The target is a DUF3892 domain-containing protein from Gammaproteobacteria.

Target sequence: MADFYISGIRRDNAGQHIQYVKIIKAGNGGKDASINSRQFVAELINAGKTSFQTITYVNDKWVYGAMVHVIDGIYLTTDPNDTKRDNLGNLPTF

Starting minibinder sequence: MSKEEKVAARVRSLKPGFEIRAFNKTVKSPKLKRLGYRVAARMLRDGKLGPDMPASELAEILNN

In silico complex, binder last:
Amino acid sequence: MADFYISGIRRDNAGQHIQYVKIIKAGNGGKDASINSRQFVAELINAGKTSFQTITYVNDKWVYGAMVHVIDGIYLTTDPNDTKRDNLGNLPTF
Amino acid sequence: MSKEEKVAARVRSLKPGFEIRAFNKTVKSPKLKRLGYRVAARMLRDGKLGPDMPASELAEILNN
């Protein structure tokens, strides 16, 4: 179980990199989501004490996804081989 | 006031994440940088961390 969950992404204007993510606290039912930059989340993860996991809302239920980690210093990925930047699965865009 | 307490107090006074990132770039000690981000994570858990997005852009998202 992670400290925080990412429920949505916003890409840059070119559609390439995740620029912002929507963050949900555990146990809050999706209320009070916070919007923060990819770089800020990467820096929290790199500080070594904060974990993030993806989460989706499907058929009236929250479904846990994969743990998020950092590659190349500032990019987020759930790819188990750490080969693809900005890959958090099929999260909704906002 | 100790260096640790000064960093923690400064981070708590900076609400949006982009200001916290800018401040932490000025911090030379890796240990103090990690402390700053631990404080920021606590603020995020407590609902006290502001968004890391310009206010005008955020208003567009929240109004749609």

Nothing here is measured: every structure and every effect on binding is a model's prediction.

## Mutant 1

Suppose Y37T/D52H were introduced into the starting binder. What would happen to its binding?

Prediction: It would probably weaken greatly. The binder's Tyr37 lies against the target's helical Phe40, Glu43 and Leu44, hydrogen-bonding to Glu43, while its Asp52 hydrogen-bonds to target Ile35 and Ser37. The mutant has no reliably modelled position on the target, and either change could be responsible.

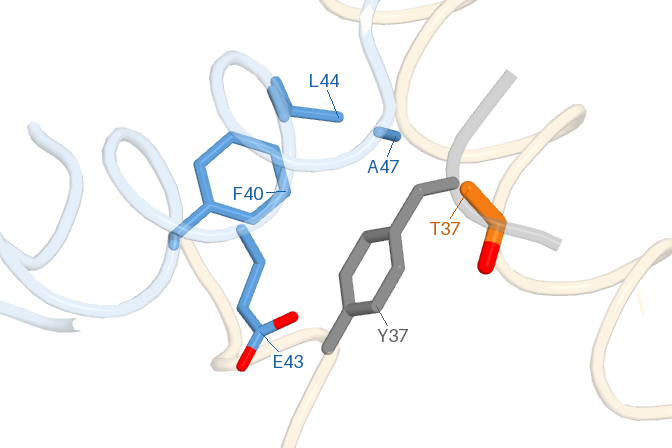
Y37T near target Phe40, Glu43, Leu44 and Ala47, with the old side chain gray, the new one orange and target residues blue. Throughout, dashed lines are the polar contacts of just the one model drawn; the text counts only contacts that most of the models share.

## Mutant 2

Does G17L/R45E strengthen or weaken the complex with the target?

Prediction: It weakens it sharply, leaving the binding arrangement uncertain. Binder Gly17 only grazes target Phe40, but binder Arg45 forms a salt bridge with target Asp3. Reversing that charge plausibly causes repulsion, though the leucine may also contribute.

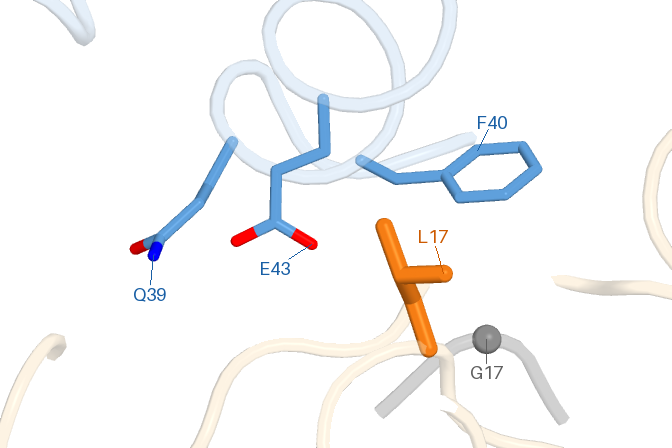
G17L beside target Gln39, Phe40 and Glu43.

## Mutant 3

Which direction does the affinity for the target move with R21K?

Prediction: Steeply downward. Binder Arg21 hydrogen-bonds to target Ser37 and rests against Gln39, Phe40 and Glu43. Lysine keeps the charge yet yields no dependable complex, suggesting that arginine's reach or its flat, hydrogen-bonding guanidinium group matters.

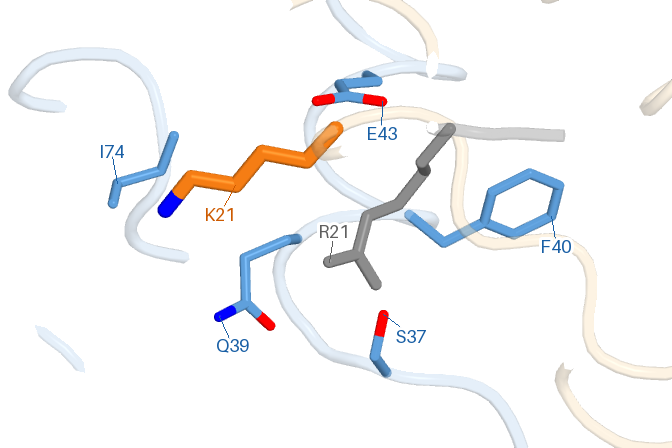
R21K overlaid on the earlier pose, with target Ser37, Gln39, Phe40, Glu43 and Ile74.

## Mutant 4

Suppose the binder carried R34V/P54M. How would it fare?

Prediction: It would likely bind much more weakly. Binder Arg34 touches target Ala47, and binder Pro54 brushes target Tyr20. The mutant cannot be placed with confidence, and these modest contacts do not explain so large a loss.

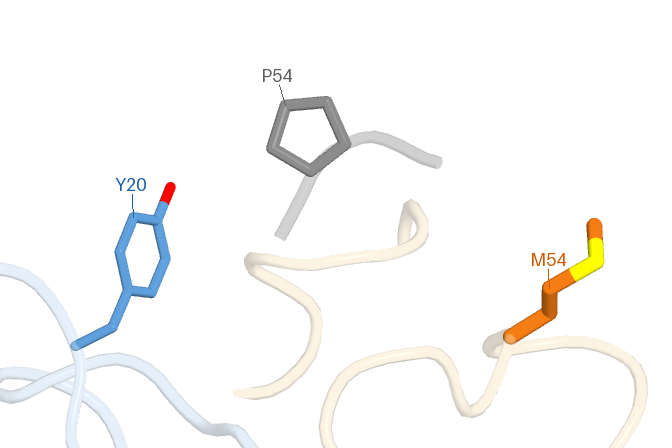
P54M overlaid on the earlier pose, beside target Tyr20.

## Mutant 5

Does A41S/G50S strengthen or weaken the complex?

Prediction: It weakens it severely, and no clear binding mode emerges. Binder Ala41 sits against target Thr50, and binder Gly50 skims target Asn36. A hydroxyl may be unwelcome at the first site, or the loop may need glycine's flexibility at the second.

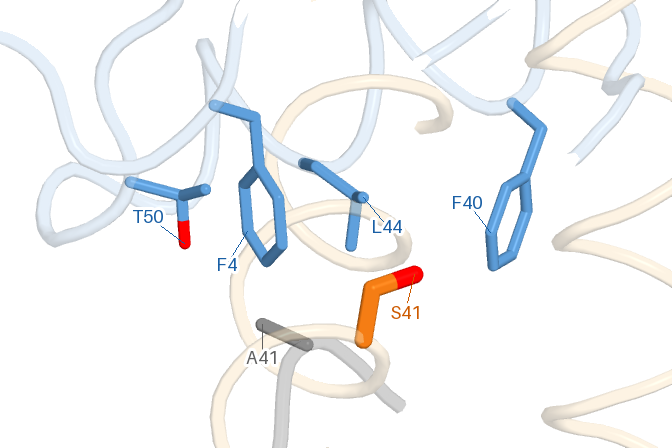
A41S overlaid on the earlier pose, among target Phe4, Phe40, Leu44 and Thr50.

## Mutant 6

Which way does affinity move with Y37F/L62Y?

Prediction: Upward, so this mutant replaces the start as the best design so far. Binder Phe37 gives up the hydrogen bond to target Glu43 but still lies against Phe40, Glu43 and Leu44, suggesting that the ring matters more than the hydroxyl. Binder Arg38 gains contact with target Ala47. Binder position 62 has no lasting target contact before or after, but neither change is tested alone.

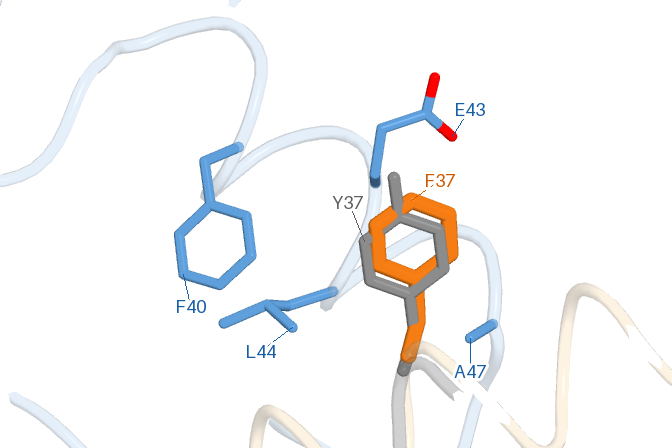
Y37F beside target Phe40, Glu43, Leu44 and Ala47.

## Mutant 7

Suppose A59D were added to that design. What would happen to binding?

Prediction: It would likely improve, and the change is kept. Neither residue at this position in the binder's fourth helix steadily touches the target. Elsewhere, binder Asp52 gains a hydrogen bond to target Asn36, and binder Arg21 loses touch with target Gln39. The benefit appears indirect.

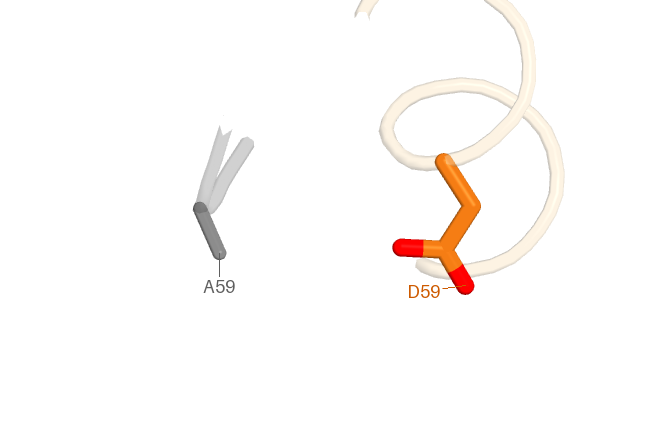
A59D with the old binder laid onto the new pose, and no target residue close enough to draw.

## Mutant 8

Does A40L/A41L strengthen or weaken the complex?

Prediction: It weakens it greatly, leaving no trustworthy placement. These alanines in the binder's third helix face target Phe40 and Thr50, respectively. The helix probably sits too close to the target to fit a leucine at one or both sites.

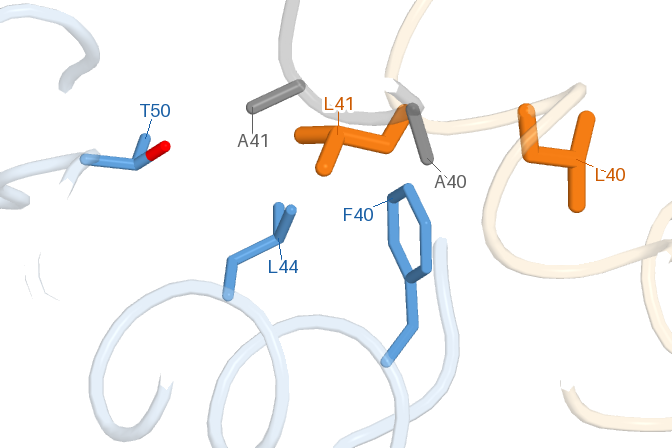
A40L/A41L near target Phe40, Leu44 and Thr50.

## Mutant 9

Which direction does affinity move with L44Y?

Prediction: Far downward. The binder's new Tyr44 keeps leucine's contact with target Phe4 and adds hydrogen bonds to target Ser34 and Asn36, while binder Arg45 loses one to the backbone of target Asp3. Extra hydrogen bonds need not help: the larger ring may crowd this site.

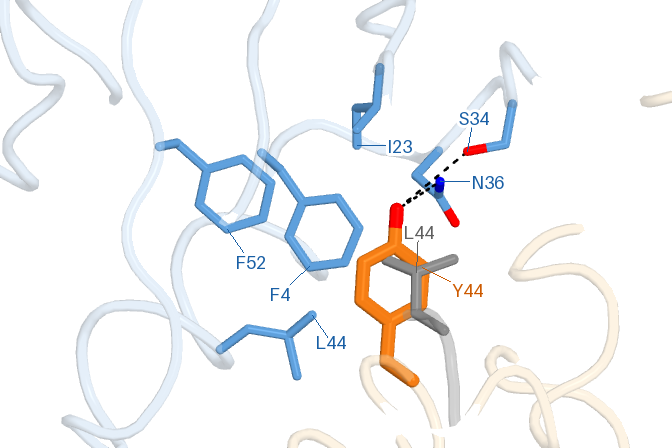
L44Y among target Phe4, Ile23, Ser34, Asn36, Leu44 and Phe52.

## Mutant 10

Suppose K25R/G47T were introduced. What would become of binding?

Prediction: It would probably weaken drastically, with no convincing complex. Binder Lys25 forms a salt bridge with target Glu43, and binder Gly47 just reaches the target's own Lys25. Arginine preserves the charge, so its different shape or a loop strained by threonine could be the cause.

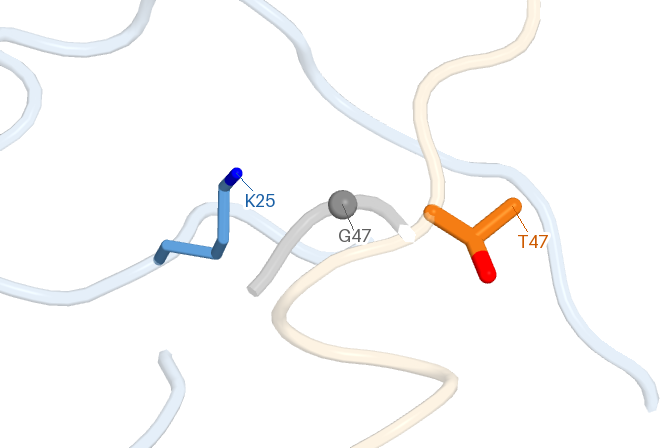
G47T overlaid on the earlier pose, beside target Lys25.

## Mutant 11

Does R34Y strengthen or weaken the complex?

Prediction: It weakens it. Binder Tyr34 touches target Ala47 just as arginine does, but binder Arg45 loses its hydrogen bond to the backbone of target Asp3. Preserving the local contact is apparently not enough to replace arginine.

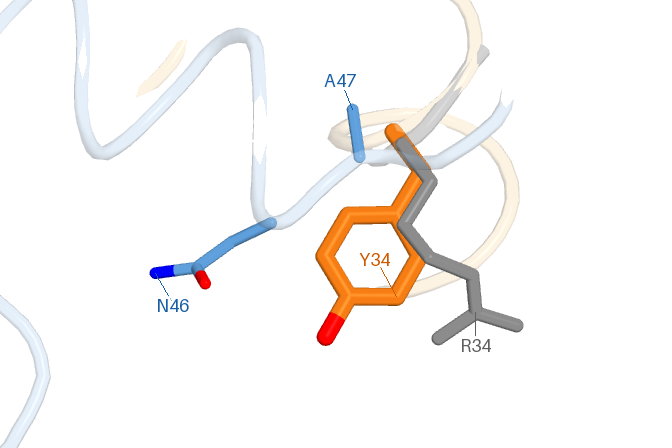
R34Y beside target Asn46 and Ala47.

## Mutant 12

Where does affinity go with F37K/E57D?

Prediction: Sharply downward, and the binder's position becomes uncertain. Lysine puts a charge where the binder's ring meets target Phe40, Glu43 and Leu44, a largely hydrophobic patch. Shortening binder Glu57 may also break its hydrogen bond to target Tyr20.

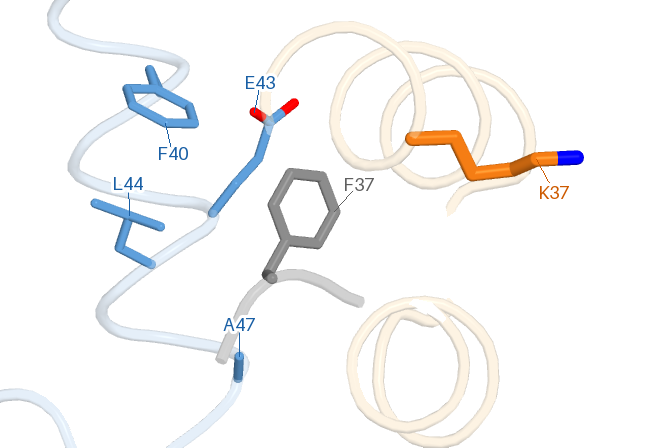
F37K overlaid on the earlier pose, with target Phe40, Glu43, Leu44 and Ala47.

## Mutant 13

Suppose the binder received R34P. How would binding respond?

Prediction: It would likely become far weaker. Arg34 meets target Ala47 from the binder's third helix. Proline lacks a backbone amide hydrogen and may distort that helix, which would explain why no reliable complex is modelled.

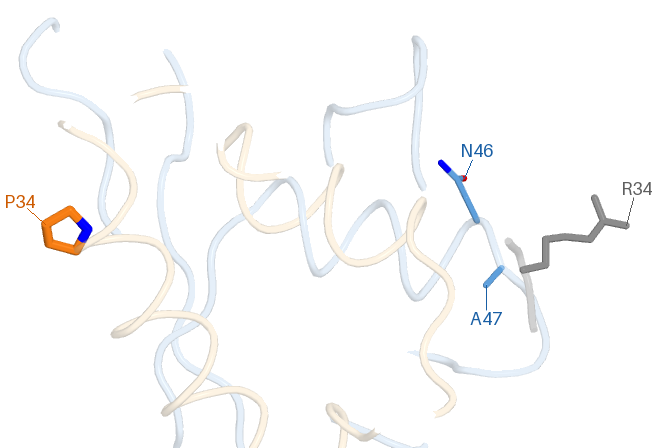
R34P overlaid on the earlier pose, near target Asn46 and Ala47.

## Mutant 14

Does R21W/F37D strengthen or weaken the complex?

Prediction: It weakens it severely, leaving no credible arrangement. In the best design so far, binder Arg21 and Phe37 both touch target Phe40, and the arginine forms a salt bridge with target Glu43. Tryptophan cannot make that bridge, while aspartate removes a ring and may repel the same glutamate.

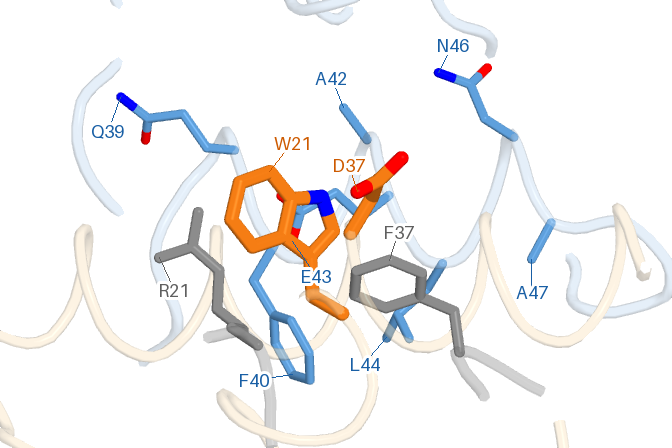
R21W/F37D overlaid on the earlier pose, along the target helix bearing Phe40, Glu43 and Leu44.

## Mutant 15

Which direction does affinity move with N24L/L44V?

Prediction: Upward, and both changes are kept. Binder Val44 retains contact with target Phe4 and also meets target Leu44, while binder position 24 makes no consistent contact either way. The binder's Arg21, Arg45 and Leu49 gain contacts with target Ser37, Lys49 and Phe4, respectively. In exchange, its Arg21 loses the salt bridge to target Glu43, and its Arg34 and Phe37 part from target Ala47 and Leu44. The smaller valine may let the binder settle better, though N24L could share the credit.

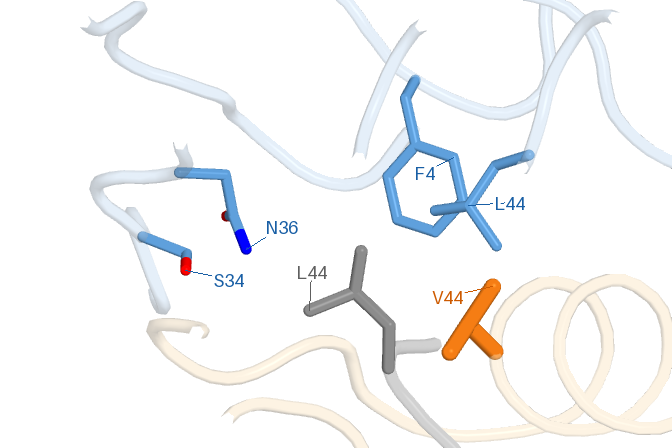
L44V among target Phe4, Ser34, Asn36 and Leu44.

## Mutant 16

Suppose R45M/D52E were introduced. What would happen to binding?

Prediction: It would probably weaken greatly, with no well-defined complex. Binder Arg45 touches target Asp3 and hydrogen-bonds to the backbone of target Lys49, a bond methionine's side chain cannot donate. Binder Asp52 hydrogen-bonds to target Asn36 and Ser37, where glutamate may be too long.

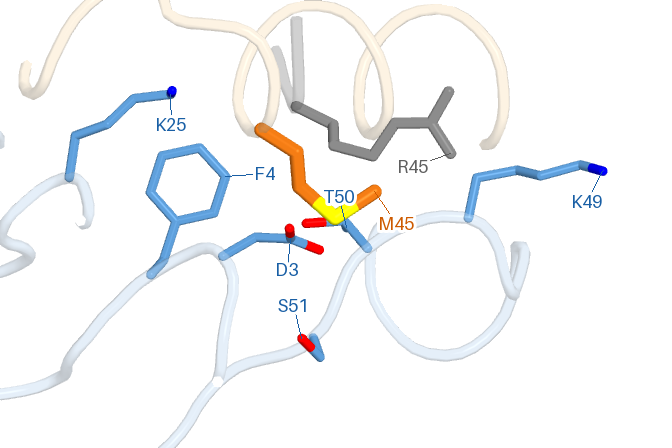
R45M overlaid on the earlier pose, near target Asp3, Phe4, Lys25 and Lys49.

## What this target wants

The best design overall carries N24L/Y37F/L44V/A59D/L62Y and is predicted to bind far better than the start, with a confidently modelled interface.

Final sequence: MSKEEKVAARVRSLKPGFEIRAFLKTVKSPKLKRLGFRVAARMVRDGKLGPDMPASELDEIYNN

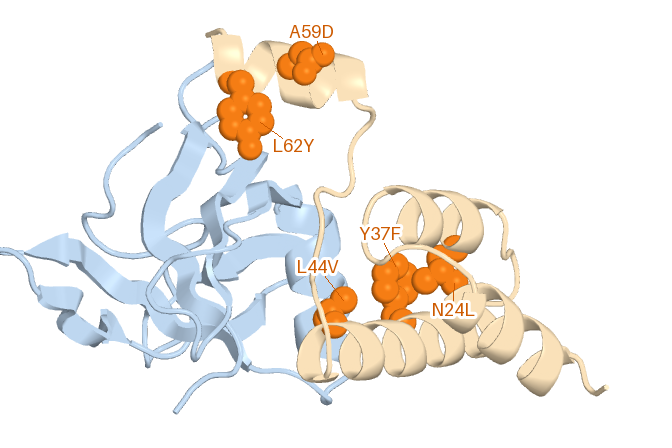
The final complex, with the target pale blue, the binder pale orange and side chains that differ from the start as orange spheres.

The predictions favor covering target Phe40 with an aromatic ring at binder position 37 and arginine at 21, and meeting target Phe4 with a compact aliphatic residue at 44. They also favor keeping binder Arg45 near target Asp3 and binder Asp52 against target Asn36 and Ser37, although both are tested only in paired changes. Binder Leu49, Met53 and Ile61, never varied, add hydrophobic contact, the first around target Phe4 and Phe40 and the others around target Tyr20 and Ile35.

In the binder, the predictions argue against lysine at 21, tyrosine at 44, and proline or tyrosine at 34. Less certainly, paired changes warn against charge at 37, enlarging the alanines at 40 and 41, and replacing the loop glycines.